The target was an HK97 gp10 family phage protein.

Target sequence: MSKPTDTAQFLEDLNGGAFISQIGHALSEVAAGVVDHGKAGKLVITLDITQIGESSQVKINHKLDYKVPTKRGTRSENTRLDTPMHVGTGGSITMFPEKHDQLFSREEAPISPRT

Starting binder sequence: SRLIIELTLELIQAVIDETEAAGGDLDDVRDALLAIIYAKVEAFFRQFMRDFIRRNGEPPPNN

This is the structural model for those sequences.
């Protein structure tokens, strides 16, 4: 039961898919701008993971900054948001705990914390 | 734990040049840059998980 984090799925989960979609768009714009203008352009991603107490929950602060070269200079954009997630066995990070013990049955309360 | 991934002009230009030499287009450039991002994120999570285990003794599933 040891799995690495599915990096693609992790990025898809940030801001409901909007973060990775914006990264893809930003990469295309920056690359095209560099081809067209041969100067200036960059993209910076910042991820900050903070454990919530001593639980398996973490908070992901995710930020995208990029500059697209244009005829007149650069166009800039940035975003920053938090997404809560869980650390699972084997080092996975997902939106929900791995299905080792299903906590969200229809007959049981969704939360059974053992703090 | 913080990861900063910076794709500089020099890196972007190098990926453009390599992709064009291989017959690729701007979609291929985007995909190659994405792959760099994915690799750095994966390495970061491996380091995060090692640190997490050291501090907490084990991965704590919600059990």
């Amino acid at each position: 039961m040891s799995k690495p984090t599915d990096t693609a799925q992790f990025l898809e989960d940030l801001n409901g898919g909007a973060f990775i979609s914006q990264i893809g768009h930003a990469l295309s714009e920056v690359a095209a701008g560099v081809v067209d203008h041969g100067k200036a352009g960059k993209l910076v991603i910042t991820l900050d993971i903070t454990q919530i107490g001593e639980s398996s929950q973490v908070k992901i602060n995710h930020k995208l900054d990029y500059k697209v070269p244009t005829k007149r200079g650069t166009r800039s954009e940035n975003t920053r948001l938090d997404t809560p997630m869980h650390v699972g066995t084997g080092g996975s990070i997902t939106m929900f705990p791995e299905k080792h013990d299903q906590l969200f049955s229809r007959e049981e309360a969704p939360i059974s914390p053992r703090t | 734990s913080r990861l900063i991934i910076e794709l500089t002009l020099e890196l972007i230009q190098a990926v453009i040049d390599e992709t064009e030499a291989a017959g690729g287009d701007l979609d291929d450039v985007r995909d190659a840059l994405l792959a760099i991002i994915y690799a750095k994120v994966e390495a970061f999570f491996r380091q995060f998980m090692r640190d997490f285990i050291r501090r907490n003794g084990e991965p704590p599933p919600n059990n």

All structures and binding effects described here, however plausible, were computed rather than measured.

## Round 1: the chain ends

The p.Ser1His+p.Asn62Trp variant was predicted to bind the target worse than the starting design, the initial reference. Binder residue 1 kept its backbone hydrogen bond to target Ile49, and residue 62 had no stable contact in either form. Elsewhere, contacts shifted, with binder Val41 losing target Phe10 and Leu47, but neither substitution clearly explained the decline.

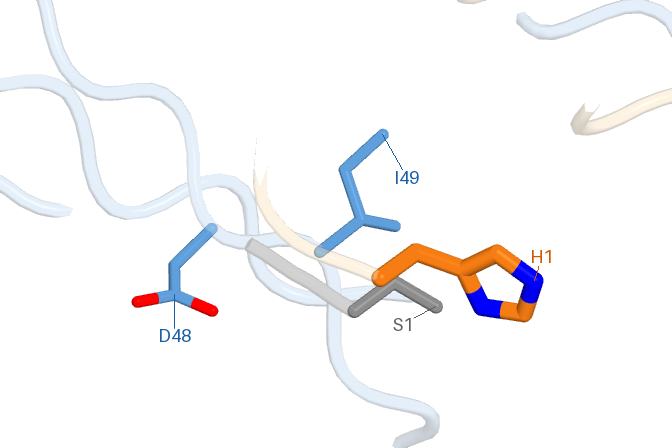
The p.Ser1His substitution, with the old side chain in gray, the new one in orange and target Asp48 and Ile49 in blue. Only one of the repeated predictions is pictured each time, with dashes for its possible hydrogen bonds; the text counts only contacts that most of the models share.

## Round 2: position 38

The modelled complex with the p.Tyr38Leu variant was about as tight as the reference, which was retained. In the binder's second helix, Tyr38 lay against target Thr7, Leu11 and Ile20, whereas leucine only grazed Thr7, Ala8 and Leu11. The aromatic ring therefore appeared dispensable.

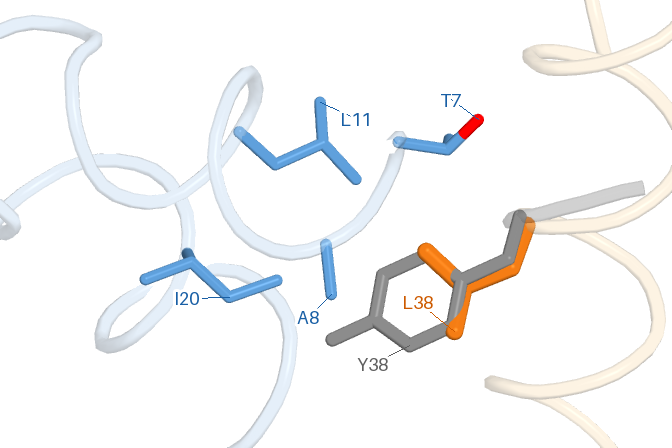
The p.Tyr38Leu substitution beside target Thr7, Ala8, Leu11 and Ile20.

## Round 3: position 37

For the p.Ile37Asp variant, predicted affinity declined sharply. Ile37, in the binder's second helix, had rested against target Leu27 and Ile45, and the variant could not be placed reliably on the target. Burying a carboxylate among these hydrophobic side chains was probably too costly.

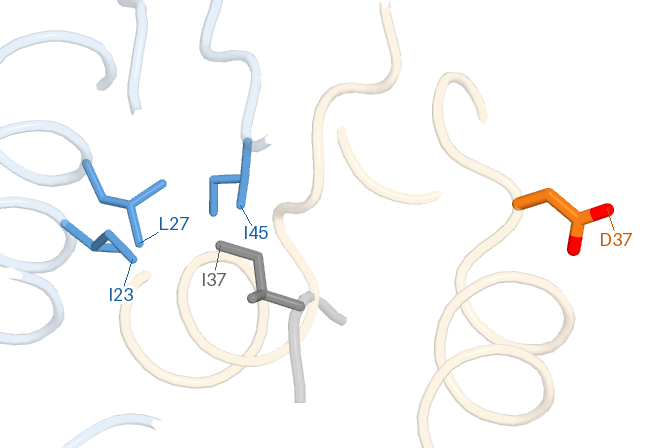
The p.Ile37Asp variant overlaid on the reference pose, with target Ile23, Leu27 and Ile45.

## Round 4: position 45

The p.Phe45Leu variant was predicted to bind the target better and became the reference. At this second-helix position, phenylalanine had contacted target Thr5, Phe10, Ile49 and Ile93, of which leucine kept Thr5 and Phe10. Binder Tyr38 lost target Thr7, but binder Val41, Glu42 and Met49 gained target Leu11, Thr7 and Ile93, respectively. A smaller hydrophobic side chain may have let the helix settle more favorably.

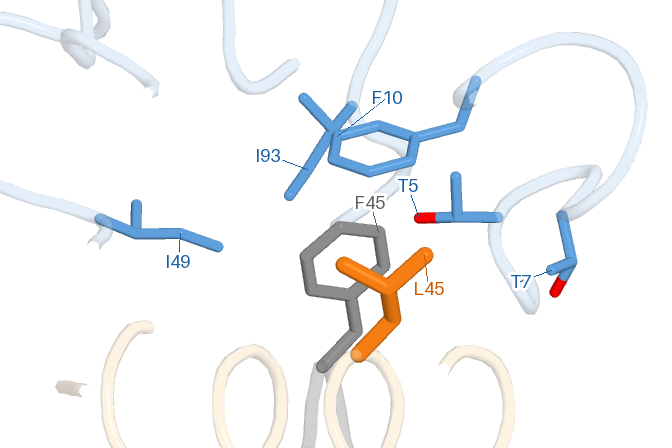
The p.Phe45Leu substitution among target Thr5, Thr7, Phe10, Ile49 and Ile93.

## Round 5: position 37

The modelled complex with the p.Ile37Met variant was less tight than the reference. Methionine still touched target Ile45 but exchanged Leu27 for Ile23, and binder Leu9 lost its backbone hydrogen bond to target Gly41. Taken with the aspartate result, this suggested that the site favored isoleucine's compact, branched shape as well as its hydrophobicity.

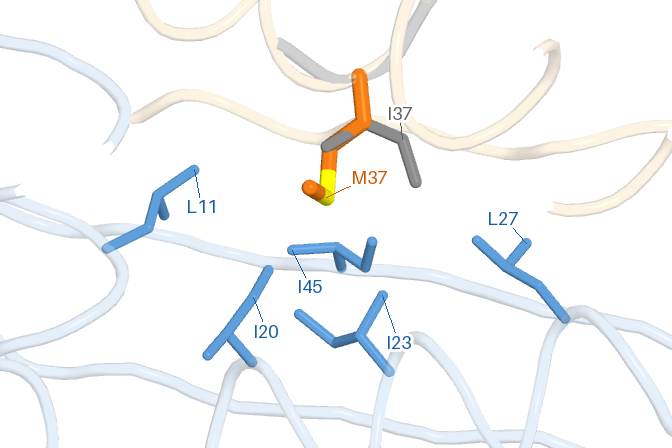
The p.Ile37Met substitution with target Leu11, Ile20, Ile23, Leu27 and Ile45.

## Round 6: positions 48 and 49

For the p.Phe48Tyr+p.Met49Arg variant, predicted affinity improved, and both second-helix substitutions were carried forward. Tyrosine preserved the ring's contacts with target Ile49 and Ile93. Methionine had touched target Val87, Gly91 and Ile93, whereas arginine lay along Lys3, Pro4 and Gly91 and formed hydrogen bonds with Ser2 and the Gly90 backbone. This bridge between the target's N-terminus and its glycine-rich loop was a plausible source of the gain, although the two substitutions were not separated.

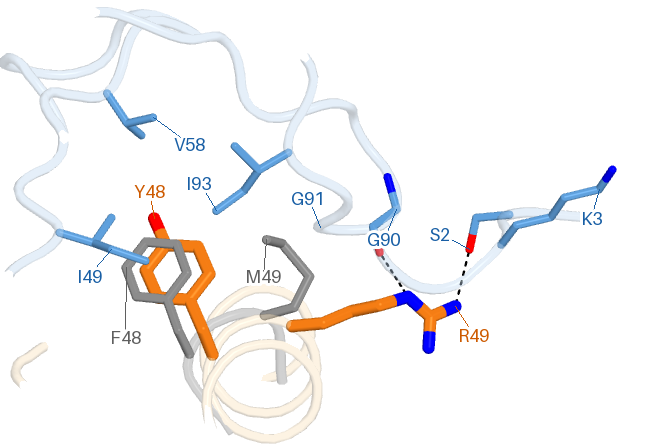
The p.Phe48Tyr+p.Met49Arg substitutions with target Ser2, Lys3, Ile49, Gly90, Gly91 and Ile93.

## Round 7: positions 42 and 48

The p.Glu42Gln+p.Tyr48Phe variant was expected to bind the target worse than the reference. Binder residue 42 still touched target Thr7, and the restored phenylalanine kept target Ile49 and Ile93 while adding Val87. The contacts did not explain the decline, which could have reflected loss of the charge, the hydroxyl or both.

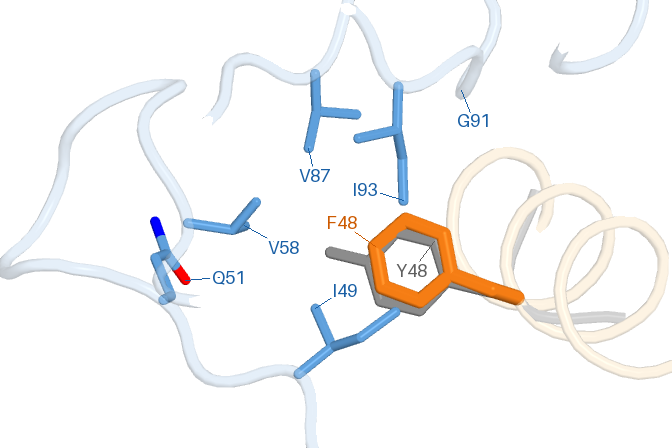
The p.Tyr48Phe substitution with target Ile49, Gln51, Val58, Val87, Gly91 and Ile93.

## Round 8: position 49

The computed complex with the p.Arg49Asn variant was less tight than the reference. Asparagine retained the hydrogen bond to target Gly90 and the contact with Gly91 but lost Ser2, Lys3 and Pro4. This single substitution suggested that arginine's reach to the target's N-terminus mattered.

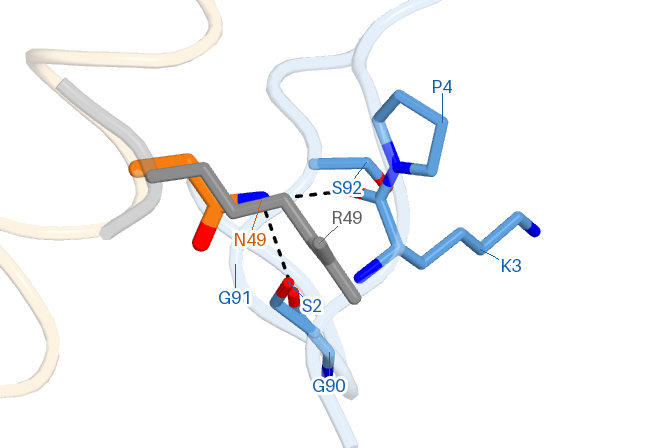
The p.Arg49Asn substitution with target Ser2, Lys3, Pro4, Gly90, Gly91 and Ser92.

## Round 9: positions 3 and 26

For the p.Leu3Gln+p.Leu26Val variant, predicted affinity fell steeply, and no dependable binding arrangement emerged. In the reference, Leu3 of the binder's strand met target Leu47 through both a backbone hydrogen bond and side-chain packing, while Leu26 of the second helix touched target Ala31 and Ala32. A polar glutamine may have disturbed the strand pairing, and the shorter valine may have loosened the helix contact.

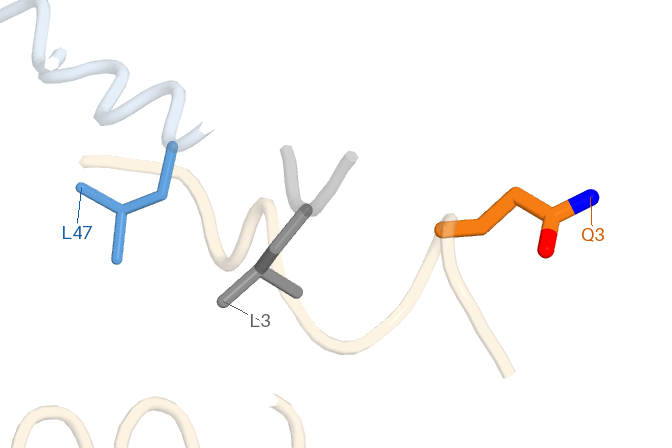
The p.Leu3Gln substitution, with the variant overlaid on the reference pose beside target Leu47.

## Round 10: positions 26 and 49

The p.Leu26Val+p.Arg49Lys variant was predicted to bind the target worse than the reference. Valine only skimmed target Ser28, Ala31 and Ala32. Lysine touched target Gly90 and Gly91 but lacked arginine's hydrogen bonds, so positive charge alone did not reproduce the bridge. Either substitution could have contributed. Because Val26 was compatible with a bound arrangement here, p.Leu3Gln seemed the likelier cause of the larger loss in round 9.

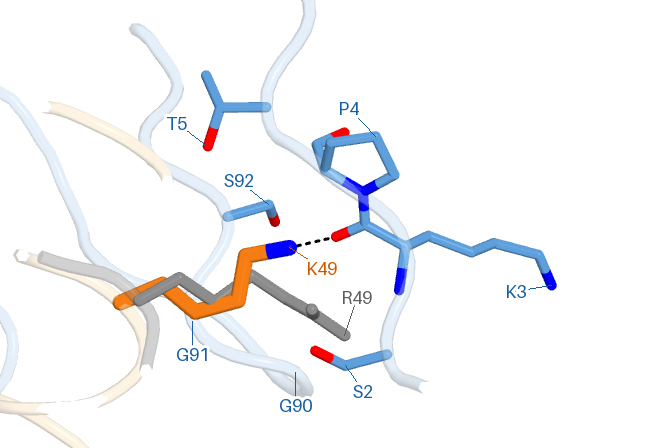
The p.Arg49Lys substitution with target Ser2, Lys3, Pro4, Gly90 and Gly91.

## Round 11: position 53

The modelled complex with the p.Ile53His variant was tighter, making it the new reference. Isoleucine, late in the binder's second helix, had made only marginal contact with target Gly90. Histidine sat against that residue and formed a hydrogen bond to its backbone, probably helped by glycine's lack of a side chain. Binder Tyr48 and Phe52 also gained target Val87 and Gly90, respectively, and binder Asn63 gained a hydrogen bond to the backbone of target Ser2.

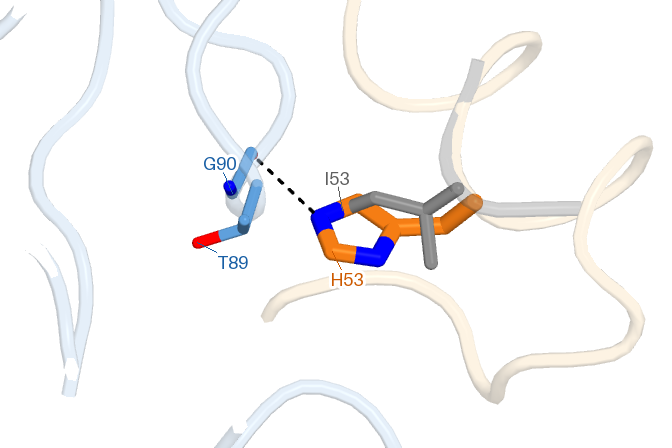
The p.Ile53His substitution beside target Thr89 and Gly90.

## Round 12: position 46

For the p.Arg46Trp variant, computed affinity declined. Both side chains at this second-helix position touched target Pro4, so the bulky indole found no new partner. Binder Asn63 lost its hydrogen bond to target Ser2, and binder Arg2 no longer packed against target Asp48, suggesting a partly indirect cost.

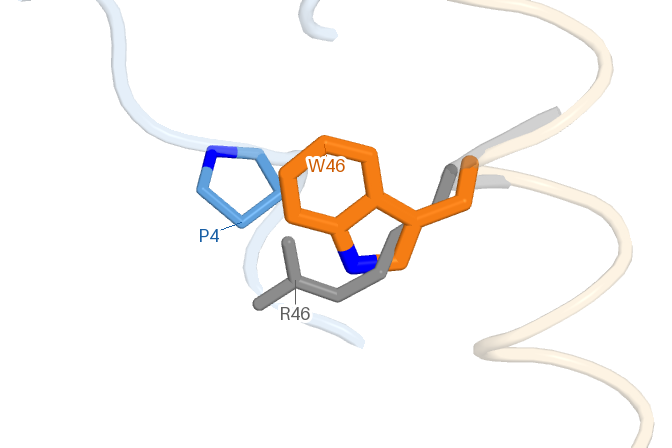
The p.Arg46Trp substitution beside target Pro4.

## Round 13: positions 49 and 52

The p.Arg49Ala+p.Phe52Trp variant was expected to bind the target worse than the reference. Alanine kept only target Gly91. One helical turn along, tryptophan retained target Val87 and Gly91 but traded Thr89 and Gly90 for Gln51 and Ser56. The decline agreed with the other replacements of binder Arg49, leaving the effect of tryptophan itself unresolved.

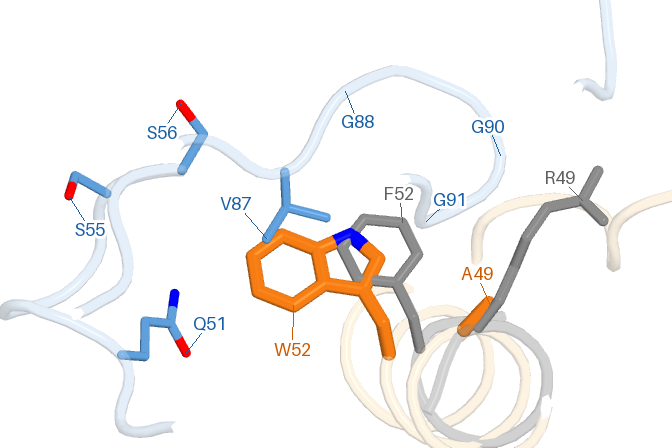
The p.Arg49Ala+p.Phe52Trp substitutions with target Gln51, Ser56, Val87, Gly90 and Gly91.

## Round 14: position 13

The computed complex with the p.Gln13Arg variant was about as tight as the reference, which stayed in place. Glutamine in the binder's first helix had brushed target Val34, whereas arginine formed a hydrogen bond to the backbone of target Gly38. The cost of ordering a flexible side chain may have offset that bond.

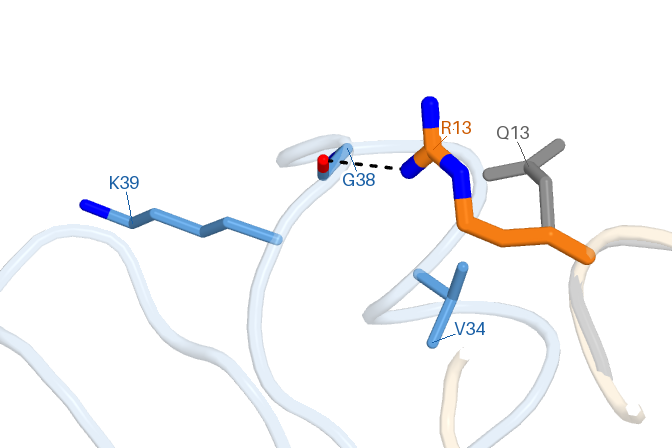
The p.Gln13Arg substitution with target Val34, Gly38 and Lys39.

## Round 15: positions 6 and 46

For the p.Glu6Trp+p.Arg46Gln variant, predicted affinity declined. On the binder's strand, tryptophan kept the contact with target Val44 but gave up glutamate's salt bridge to Lys42. Glutamine lost steady contact with target Pro4, and binder Asn63 again lost its bond to target Ser2. Both substitutions removed interactions, so neither could be singled out.

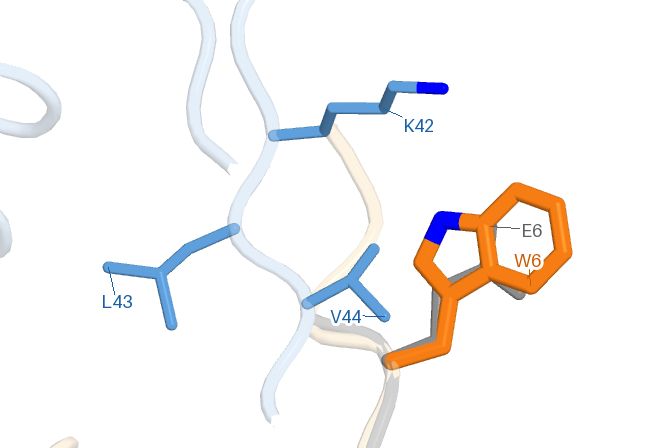
The p.Glu6Trp substitution with target Lys42, Leu43 and Val44.

## Round 16: position 58

The p.Glu58Leu variant was predicted to bind the target about equally well and was not adopted. Glutamate in the binder's C-terminal loop had no stable partner, and leucine only just reached target Thr89. Binder His53 lost its packing against target Gly90, with little apparent net effect.

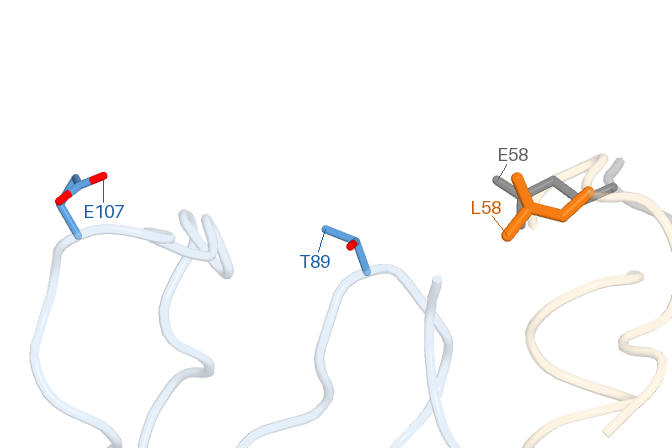
The p.Glu58Leu substitution with target Thr89 and Glu107.

## Final design and interface preferences

The best design was that of round 11, carrying p.Phe45Leu+p.Phe48Tyr+p.Met49Arg+p.Ile53His. It was predicted to bind far better than the starting design, and its interface was modelled with confidence.

Final binder sequence: SRLIIELTLELIQAVIDETEAAGGDLDDVRDALLAIIYAKVEAFLRQYRRDFHRRNGEPPPNN

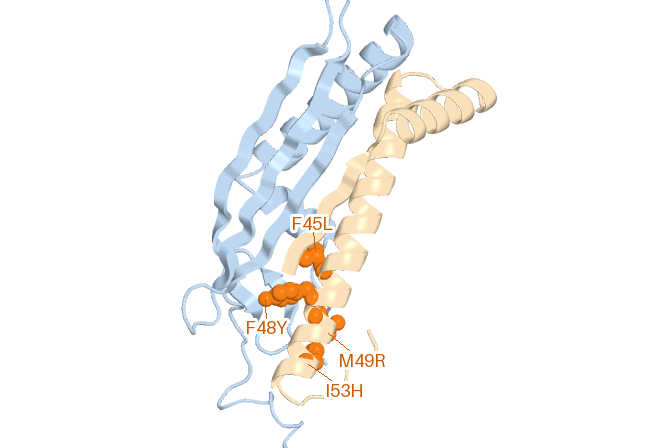
The final complex, with the target in pale blue, the binder in pale orange and the side chains that differ from the start as orange spheres.

The predictions favored a binder whose N-terminal strand paired with target residues 43 to 49 through the backbone of positions 1, 3, 5 and 7. Paired substitutions pointed to a hydrophobic residue at binder position 3, an acid at 6 facing target Lys42, and leucine at 26. Single substitutions supported isoleucine at 37 and leucine over phenylalanine at 45, indicating that fit mattered more than bulk along the second helix.

Near the target's N-terminus and glycine-rich loop, the models favored arginine at binder position 49 and histidine at 53, both hydrogen bonding to the target backbone. These were accompanied by Arg46 and the aromatic Tyr48 and Phe52, although the rings were never tested alone. Binder positions 13, 38 and 58 tolerated the substitutions tried. The predictions argued most strongly against aspartate at 37 and probably a polar residue at 3, and also against methionine at 37, tryptophan at 46 and side chains at 49 that failed to bridge target Ser2 and Gly90.